# Reading an Alanine-Rich Helical Face: Nanobody Mutations Against a Microbacterium Integrase

Start with E57, a glutamate on one of the target's helices. It puts a negative charge beside a stretch of small, greasy alanines: A60, A63 and A64. What should a binder place there: an opposite charge, a flat hydrophobic surface, or something small? The same question returns all over this site, which also holds acidic E61 and D66 and basic R82, R98 and R100.

The target is a site-specific integrase from Microbacterium, possibly only one domain of it. The binder is a nanobody, numbered sequentially along the chain shown rather than by an antibody scheme. The structures here are models, and "better" or "worse" reflects a computed judgment of the interface, not a measured affinity.

Target sequence: MQLDRALDTYLRHVTIERGLSAHTVAAYRRDLGPYRQWLTGRGIDDSTQVTPALVTEFIAERAASDPPPAATSLARLQSSVRGCTGSSSSKASTPSTRRRT

Starting design: QVQLQESGGGLVQAGGSLRLSCAASGITYGFRVMAWYRQTPGKQRERIAIITSRGKIKYVDSVKGRFTISRDDAKNTMYLQMNSLIPEDTAVYYCNLMGIDVEGIGNFWGRGTQVTVSS

The two are predicted to dock like this:
């Protein structure tokens, strides 16, 4: 999927299906802008090119930004970027919580 | 349990040099981000140098050209070479090591080491 479409699809998903607050969605959108620019700067234009290693590298570079980010801001950034990456192509890699019947 | 050991601080004359070290133990994975901070009494802690596992390095203007940060990933150790020291560099220096992976962020601080630059 084209990268911009994947990111927009994720934002619609968290807004509609997960019911996150407008404040939370705005924070995710704010986090994903620099992420998209960073990926584009590396020649990544399709969501299938994004790996866990790229995600951790992005988070590490944001941790190195000036001024230093707060620890809570980094944690939120990691959550929003992981959520976007994990849902952009498939949901199948993480099993749901086990249930007893 | 992760433990950070800072060393290399002390008293030095203006114009002198010191090399700070920060070694981590009790951990089996590397750190993606390592940084040095310093703090003078009554002021906020300031990040003065940072180095990533990919080799990206940044300094604040007040130390650029005089201080050099480096890392040895095999030893989980970070260094700060401090040259041309001035009295304004007098502070407690703290190391900060961050492990970043897909599961979370480990953020670790040293206890600090005093650097005192006499005129």
């Amino acid at each position: 999927m084209q990268l911009d479409r994947a990111l927009d699809t994720y934002l619609r998903h968290v807004t509609i299906e997960r019911g996150l607050s407008a404040h939370t969605v705005a924070a995710y959108r704010r986090d994903l802008g620099p992420y998209r620019q960073w990926l584009t700067g590396r020649g990544i234009d399709d969501s299938t090119q994004v790996t866990p290693a790229l995600v951790t590298e992005f988070i590490a570079e944001r941790a190195a930004s000036d001024p230093p980010p707060a620890a809570t801001s980094l944690a939120r950034l990691q959550s929003s970027v992981r959520g976007c990456t994990g849902s952009s192509s498939s949901k199948a890699s993480t099993p749901s919580t086990r249930r007893r019947t | 349990q992760v433990q950070l050991q800072e060393s290399g601080g002390g008293l030095v004359q203006a114009g002198g040099s010191l090399r700070l070290s920060c070694a981590a133990s009790g951990i089996t994975y590397g750190f993606r981000v390592m940084a040095w901070y310093r703090q003078t009494p009554g002021k906020q802690r300031e990040r003065i140098a940072i180095i990533t596992s990919r080799g990206k390095i940044k300094y604040v203007d007040s130390v650029k050209g005089r201080f050099t940060i480096s890392r040895d990933d095999a030893k989980n150790t970070m260094y700060l070479q401090m040259n041309s020291l001035i009295p304004e560099d007098t502070a407690v220096y703290y190391c900060n090591l961050m492990g970043i992976d897909v599961e979370g962020i480990g953020n670790f601080w040293g206890r600090g080491t005093q650097v005192t630059v006499s005129s």

In the starting model, binder R54 pairs with the target's E57 and K56 with E61. R47 pairs with D66 and hydrogen-bonds to the backbone of A63, A64 and S65. CDR3 supplies mostly hydrophobic contacts. Each step changes the best design so far, the baseline, and its mutations are kept only if the prediction improves.

## Step 1: V33Y/G104A

V33, in CDR1, rests on the target's A60. G104, in CDR3, just reaches Q78. How does V33Y/G104A change predicted affinity for the target?

Result: Probably lowers it. The baseline stays. The model gives no reliable placement for Y33 or A104, so new contacts cannot be read. One possible reason is that tyrosine is too bulky for a spot that valine fills against small alanines.

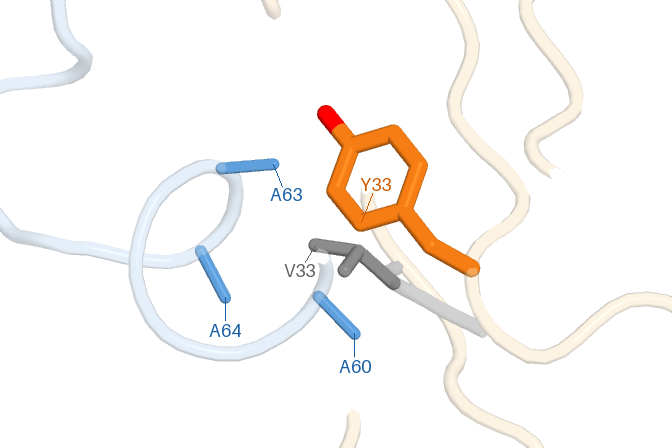
Close-up of V33Y, with the old side chain in gray, the new one in orange and the target's A60, A63 and A64 in blue. Here and below, any dashes link polar atoms that lie close in one sampled model; the text goes by what most predictions agree on, which may be fewer bonds.

## Step 2: I100Y/G104N

I100, in CDR3, nestles against the target's I59 and A60, while G104 again only grazes Q78. Is the I100Y/G104N variant predicted to be a poorer binder than the baseline?

Result: Yes, a far poorer binder by prediction, and the baseline stays. Neither new residue has a trustworthy position. Tyrosine's larger, partly polar side chain may suit this hydrophobic contact badly, but the two mutations are not separated.

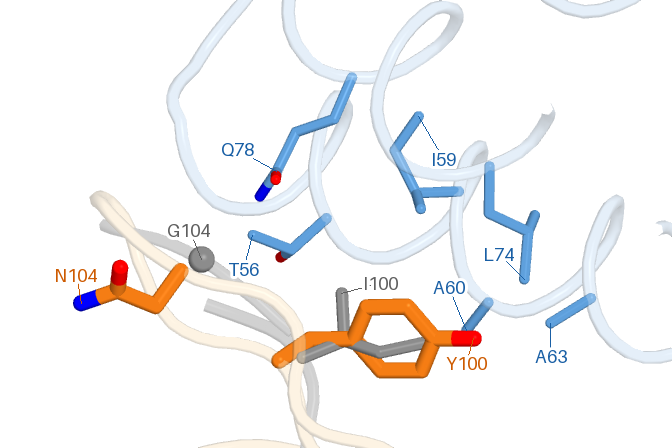
Close-up of I100Y/G104N laid onto the earlier design's pose, with the target's T56, I59, A60, A63, L74 and Q78.

## Step 3: K58V/I105S

The side chain of K58, in CDR2, hydrogen-bonds to the backbone of the target's A64. I105, in CDR3, covers L74 and Q78. Will the target be bound less tightly after K58V/I105S?

Result: Yes, much less tightly, the prediction says. The baseline stays, and the model is too uncertain to show replacement contacts. Valine's side chain cannot hydrogen-bond, and serine offers little hydrophobic surface, so either change could plausibly hurt.

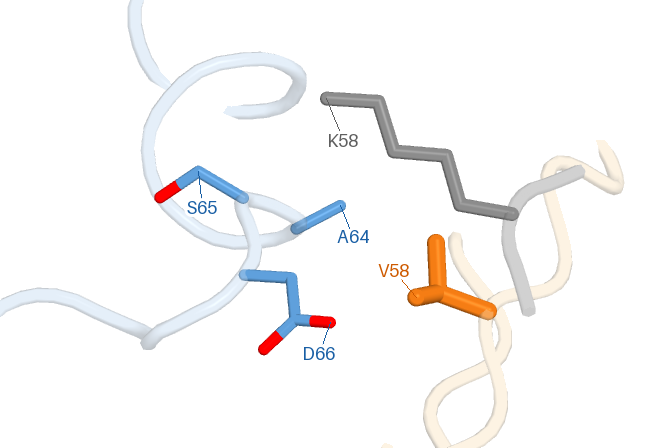
Close-up of K58V, with the target's A64, S65 and D66.

## Step 4: I50M/K56A

I50, in CDR2, sits against the target's A64. Nearby, K56 forms a salt bridge with E61. Would the I50M/K56A variant be a stronger or a weaker candidate for binding the target?

Result: Neither; it is predicted to be about equivalent, so the baseline stays. M50 keeps the A64 contact, A56 touches nothing lasting, and the pose shifts, bringing M98 against L74. That new hydrophobic contact may offset the lost salt bridge.

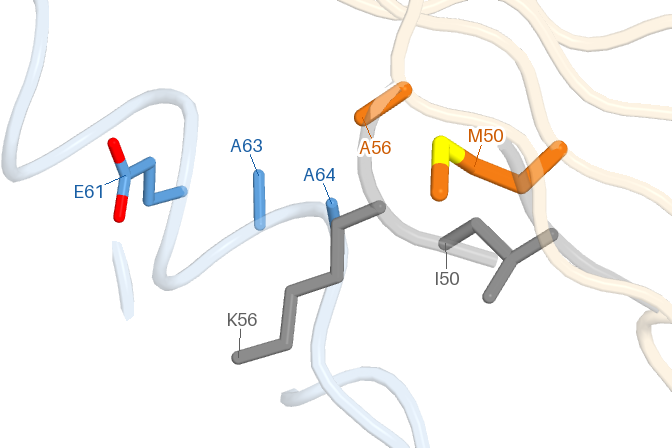
Close-up of I50M/K56A, with the target's E61, A63 and A64.

## Step 5: K58M/I100L

K58 still holds the backbone of the target's A64, and I100 still covers I59 and A60. Could a best estimate say whether K58M/I100L strengthens, weakens or preserves binding?

Result: Weakens it greatly, by this estimate, leaving the baseline in place. No dependable contacts emerge for M58 or L100. Methionine keeps length but loses lysine's charge, a likely cost, though the leucine may contribute too.

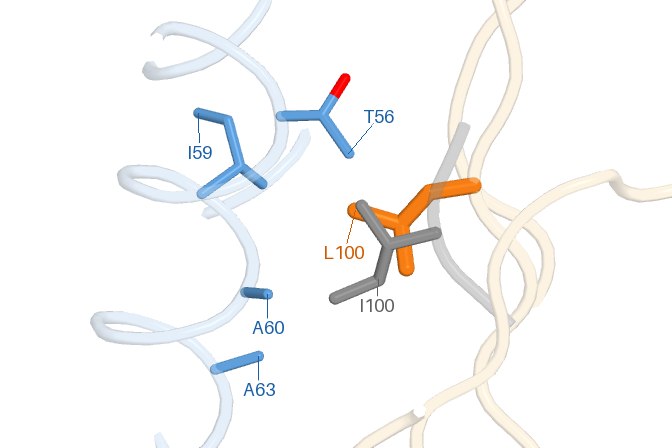
Close-up of I100L, with the target's T56, I59, A60 and A63.

## Step 6: V102Q/G104T

V102, in CDR3, leans on the target's P52, and its backbone hydrogen-bonds to R82. G104 grazes Q78. Is the V102Q/G104T variant a stronger or weaker binder than the baseline?

Result: Neither; the prediction puts it about on par, and the baseline stays. Q102 and T104 repeat the old contacts. Elsewhere, R32 lets go of T56 while F31 moves onto T56 and E57, and M98 meets L74. These gains and losses may roughly cancel.

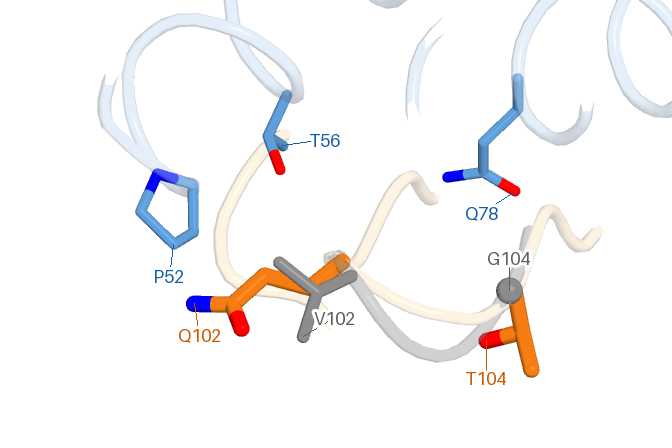
Close-up of V102Q/G104T, with the target's P52, T56 and Q78.

## Step 7: G30S/M98L

G30, in CDR1, has no lasting contact with the target. M98, in CDR3, lies against A63. How does G30S/M98L change predicted affinity for the target?

Result: Probably lowers it, and by a lot. The baseline stays. The model does not place either new side chain reliably. Leucine is also hydrophobic, so polarity does not explain the drop, and the contacts leave the cause open.

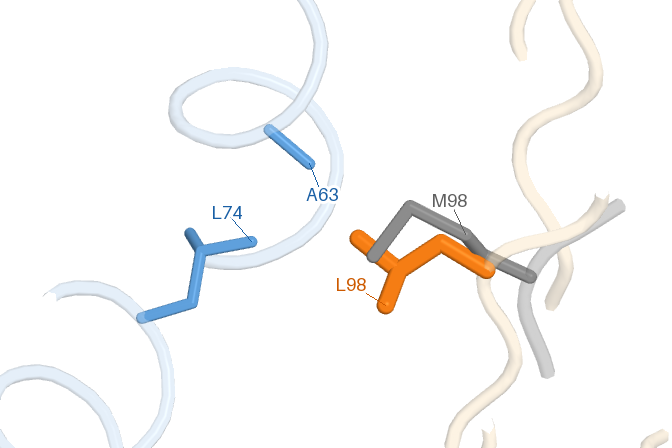
Close-up of M98L laid onto the earlier design's pose, with the target's A63 and L74.

## Step 8: V102E/N107E

V102 touches the target's P52 and hydrogen-bonds to R82 through its backbone. N107, also in CDR3, makes no lasting contact. Is the V102E/N107E variant predicted to be a poorer binder than the baseline?

Result: No, a better binder by prediction, so both mutations carry forward. E102 keeps both of V102's contacts, and E107 lightly meets A71. The pose shifts: R32 leaves T56, and I105 leaves Q78. Negative charge near basic R82 may help, although no salt bridge is modelled and the pair is not separated.

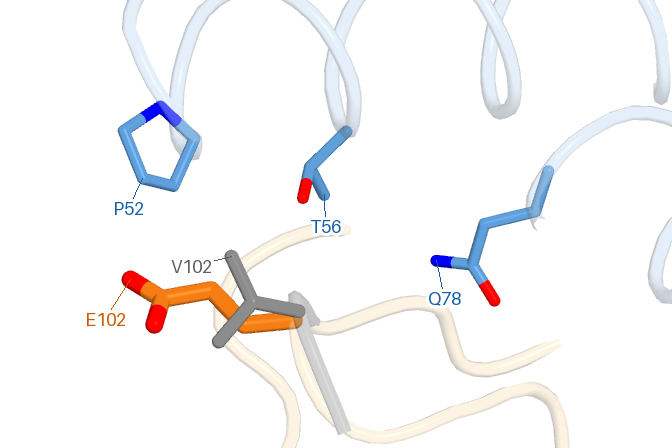
Close-up of V102E, with the target's P52, T56 and Q78.

## Step 9: I50S/I100L

I50 still contacts the target's A64. In the new baseline, I100 reaches T56 as well as I59 and A60. Will the target be bound less tightly after I50S/I100L?

Result: Yes, far less tightly, as predicted, and the baseline stays. The model yields no clear contacts for S50 or L100. Serine gives up hydrophobic surface against an alanine, a plausible part of the loss.

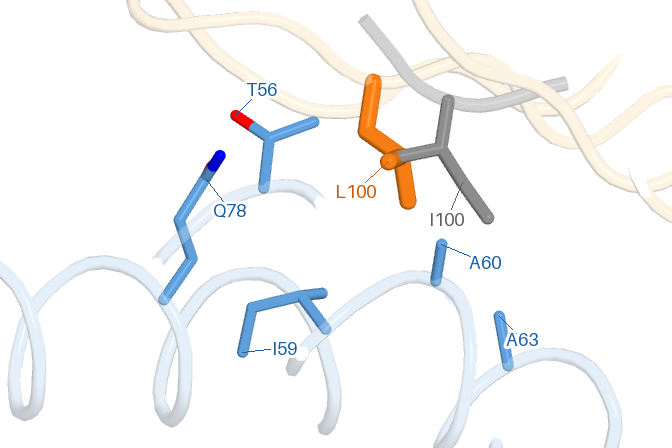
Close-up of I100L, with the target's T56, I59, A60, A63 and Q78.

## Step 10: D101I/E107W

The backbone of D101, in CDR3, hydrogen-bonds to the target's Q78. E107 makes only light contact with A71. Would the D101I/E107W variant be a stronger or a weaker candidate for binding the target?

Result: Weaker, it seems, and by a wide predicted margin. The baseline stays, with no confident view of I101 or W107. Both mutations remove negative charge from a loop near basic target residues, which may matter.

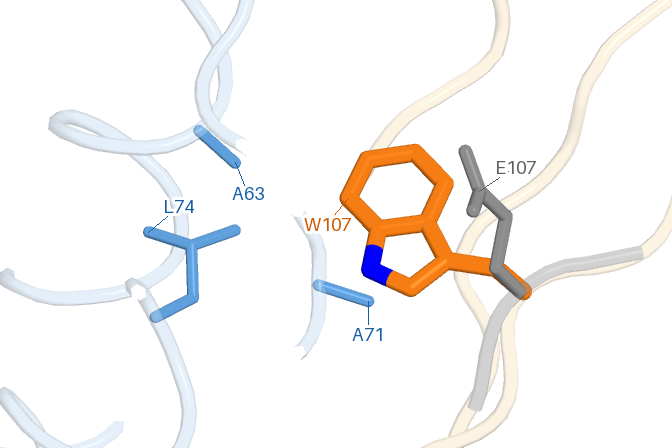
Close-up of E107W laid onto the earlier design's pose, with the target's A63, A71 and L74.

## Step 11: F31T/D101G

F31, in CDR1, covers the target's T56, E57 and A60. D101 holds Q78 through its backbone. Could a best estimate say whether F31T/D101G strengthens, weakens or preserves binding?

Result: Weakens it, by this estimate, and the baseline stays. The pose shifts: T31 just reaches H13, G101 loses its contact, and M98 moves onto R12. Threonine has far less hydrophobic surface than phenylalanine, a likely contributor.

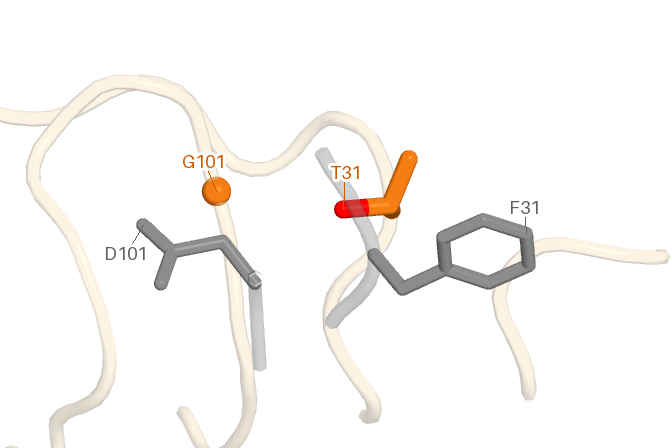
Close-up of F31T/D101G, with the old binder laid onto the new pose and no target residue close enough to be drawn.

## Step 12: F31D/K58N

F31 again covers the target's T56, E57 and A60, and K58's side chain hydrogen-bonds to the backbone of A64. Is the F31D/K58N variant a stronger or weaker binder than the baseline?

Result: Weaker, and far weaker by prediction. The baseline stays, and the new contacts are too uncertain to describe. Aspartate would bring a negative charge towards the target's negative E57, a likely clash of charges.

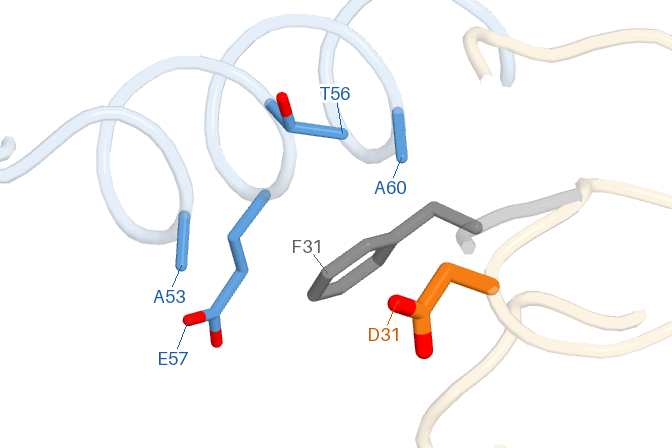
Close-up of F31D laid onto the earlier design's pose, with the target's A53, T56, E57 and A60.

## Step 13: F31M/I105Y

F31 keeps the same three target neighbors, and I105 lies against L74 and A75. How does F31M/I105Y change predicted affinity for the target?

Result: Probably lowers it, again by a large margin, so the baseline stays. Neither M31 nor Y105 is placed with confidence. Methionine is hydrophobic but lacks phenylalanine's aromatic ring, which may be part of what is lost.

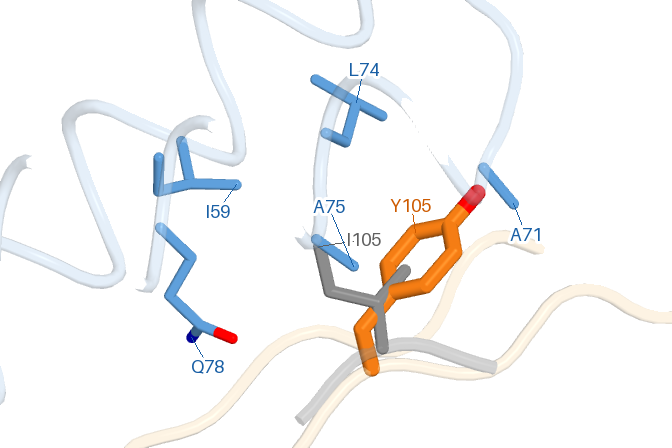
Close-up of I105Y laid onto the earlier design's pose, with the target's I59, A71, L74, A75 and Q78.

## Step 14: R54F/K56L

R54, in CDR2, has a salt bridge with the target's E57. K56 no longer has a lasting partner in this baseline. Is the R54F/K56L variant predicted to be a poorer binder than the baseline?

Result: No, a better binder by prediction, and both mutations carry forward. The pose shifts, F54 spreads over T56, E57 and A60, and L56 rests on E61. Added hydrophobic surface may outweigh the lost salt bridge, but credit cannot be divided between the two.

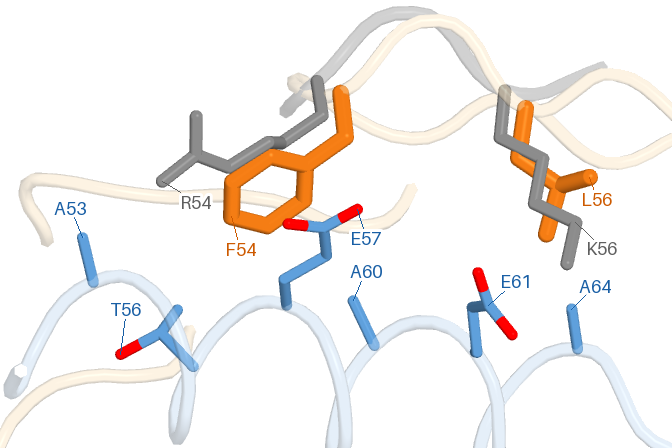
Close-up of R54F/K56L, with the old binder laid onto the new pose and the target's A53, T56, E57, A60, E61 and A64.

## Step 15: Y29H/I100N

Y29, in CDR1, lies against the target's R98. I100 fills its place by T56, I59 and A60. Will the target be bound less tightly after Y29H/I100N?

Result: Yes, much less tightly, the model predicts, and the baseline stays. H29 loses its contact. N100 gains a hydrogen bond to Q78, but that evidently does not compensate, perhaps because a polar side chain replaces a hydrophobic one.

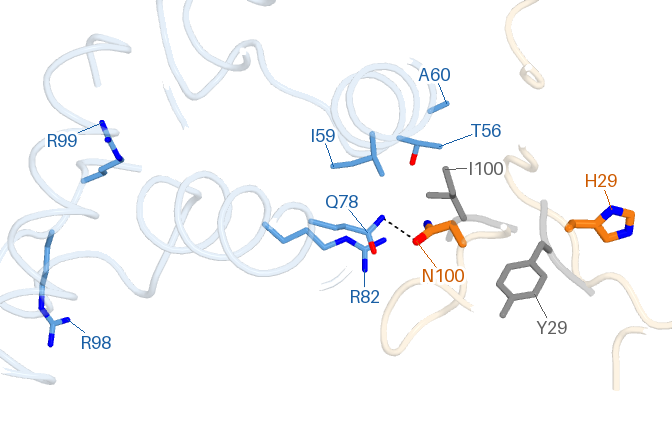
Close-up of Y29H/I100N, with the target's T56, I59, A60, Q78, R82, R98 and R99.

## Step 16: I100K/D101E

I100 has the same three target neighbors. D101 hydrogen-bonds to Q78 through its backbone and forms a salt bridge with R98. Would the I100K/D101E variant be a stronger or a weaker candidate for binding the target?

Result: Weaker, it seems, by a large predicted margin. The baseline stays. The pose shifts, E101 loses both interactions, and F31 gains contact with I59. K100 ends up near R82, where two positive charges likely repel.

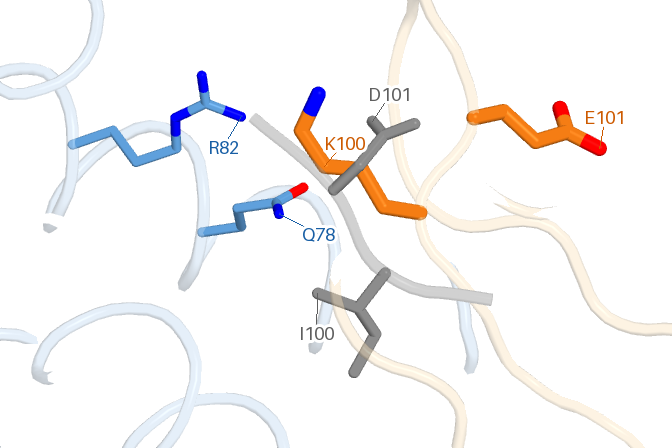
Close-up of I100K/D101E, with the old binder laid onto the new pose and the target's Q78 and R82.

## Step 17: R32N/M34L

R32 and M34, both in CDR1, have no lasting contact with the target in this baseline. Could a best estimate say whether R32N/M34L strengthens, weakens or preserves binding?

Result: Strengthens it, by this estimate, and both mutations carry forward. N32 comes lightly against T56, L34 still touches nothing, and I105 regains Q78. These small changes do not fully explain the gain.

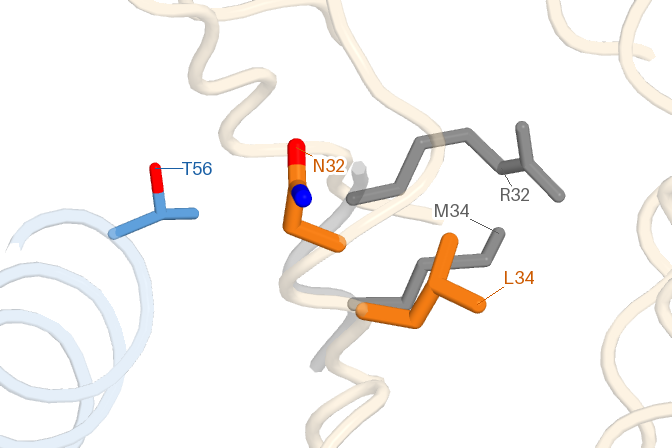
Close-up of R32N/M34L, with the target's T56.

## Step 18: M98L/G104Y

M98 now lies against the target's A71 and L74, while G104 still only grazes Q78. Is the M98L/G104Y variant a stronger or weaker binder than the baseline?

Result: Weaker, by prediction, so the baseline stays. Y104 gains A75 and Q78, including a backbone hydrogen bond to Q78. But the pose shifts: L98 keeps only L74, V33 leaves A63, I100 trades T56 for Q78 and a backbone hydrogen bond to R82, and D101 loses Q78. The new contacts seem not to repay the disruption.

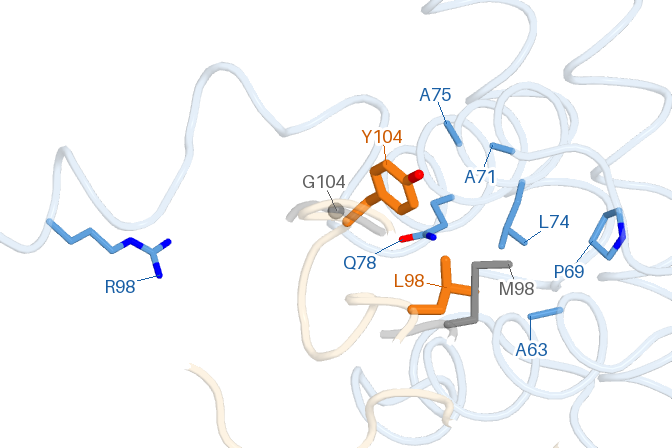
Close-up of M98L/G104Y, with the target's A63, P69, A71, L74, A75, Q78 and R98.

## Step 19: V33L/E103I

V33 rests on the target's A60 and A63. E103, in CDR3, lightly meets Q78, R82, S96 and R98. How does V33L/E103I change predicted affinity for the target?

Result: Probably lowers it, by a large margin, so the baseline stays. L33 keeps both alanines, and I103 still brushes Q78, S96 and R98, now with R100. E102 loses its backbone hydrogen bond to R82 but packs on that residue. Removing E103's negative charge near arginines may contribute.

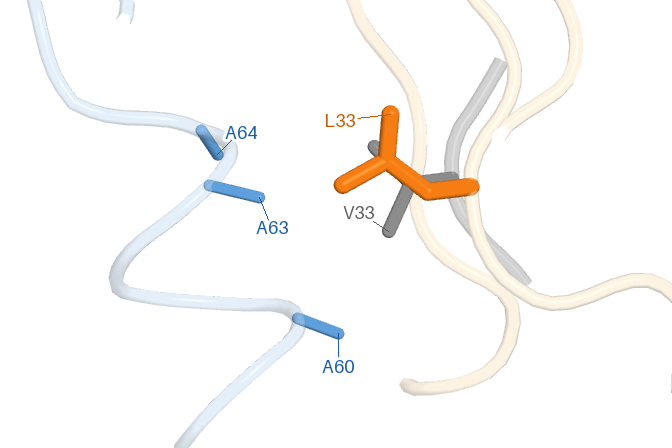
Close-up of V33L, with the target's A60, A63 and A64.

## The Final Design

The best design is the baseline set at step 17. It carries R32N, M34L, R54F, K56L, V102E and N107E, and is predicted to be far better than the start.

Final design: QVQLQESGGGLVQAGGSLRLSCAASGITYGFNVLAWYRQTPGKQRERIAIITSFGLIKYVDSVKGRFTISRDDAKNTMYLQMNSLIPEDTAVYYCNLMGIDEEGIGEFWGRGTQVTVSS

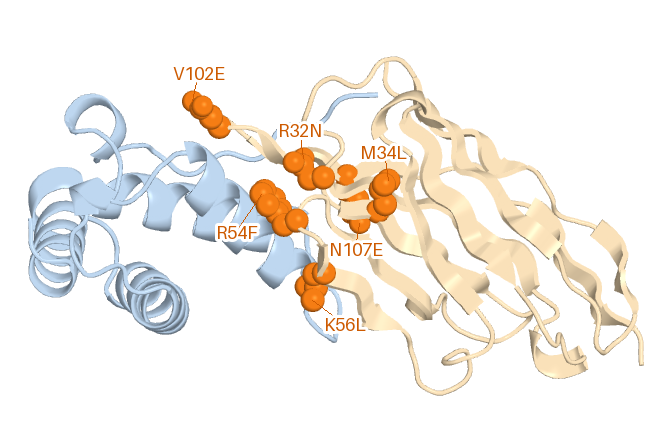
The whole final complex, with the target in pale blue, the binder in pale orange and the side chains that differ from the start as orange spheres.

## What This Target Wants From a Binder

The predictions favor a hydrophobic core facing the alanine-rich helices. At binder position 100, isoleucine is the one to keep: tyrosine, leucine, asparagine and lysine all fall far behind, though always alongside another mutation. V33 and I105 also look worth keeping, since every replacement tried sits in a losing pair. Position 50 seems looser: methionine holds level in its pair, while serine appears in a losing one. M98 is favored over leucine in both pairs tested.

Beside E57 and E61, the favored pair is F54 and L56, even though the acids seem to invite positive charge. The two were only tested together. F31 did similar work before they arrived, and threonine, aspartate and methionine all lose there; the final model no longer lists it as a main contact.

Polar anchors matter too. K58 is favored for its side-chain hydrogen bond to the backbone of A64, and valine, methionine and asparagine all appear in far weaker variants. R47 grips the same stretch of backbone but was never varied. In CDR3, D101 is best left alone, and E102 is favored near R82, with its credit shared with E107.

What to avoid, then, is polarity or positive charge at position 100, negative charge at position 31, and the loss of K58. Position 104 tolerates threonine in one pair, but extra contacts from tyrosine there come with a weaker prediction. Because every step changes two residues, these are leanings for single positions, not proofs.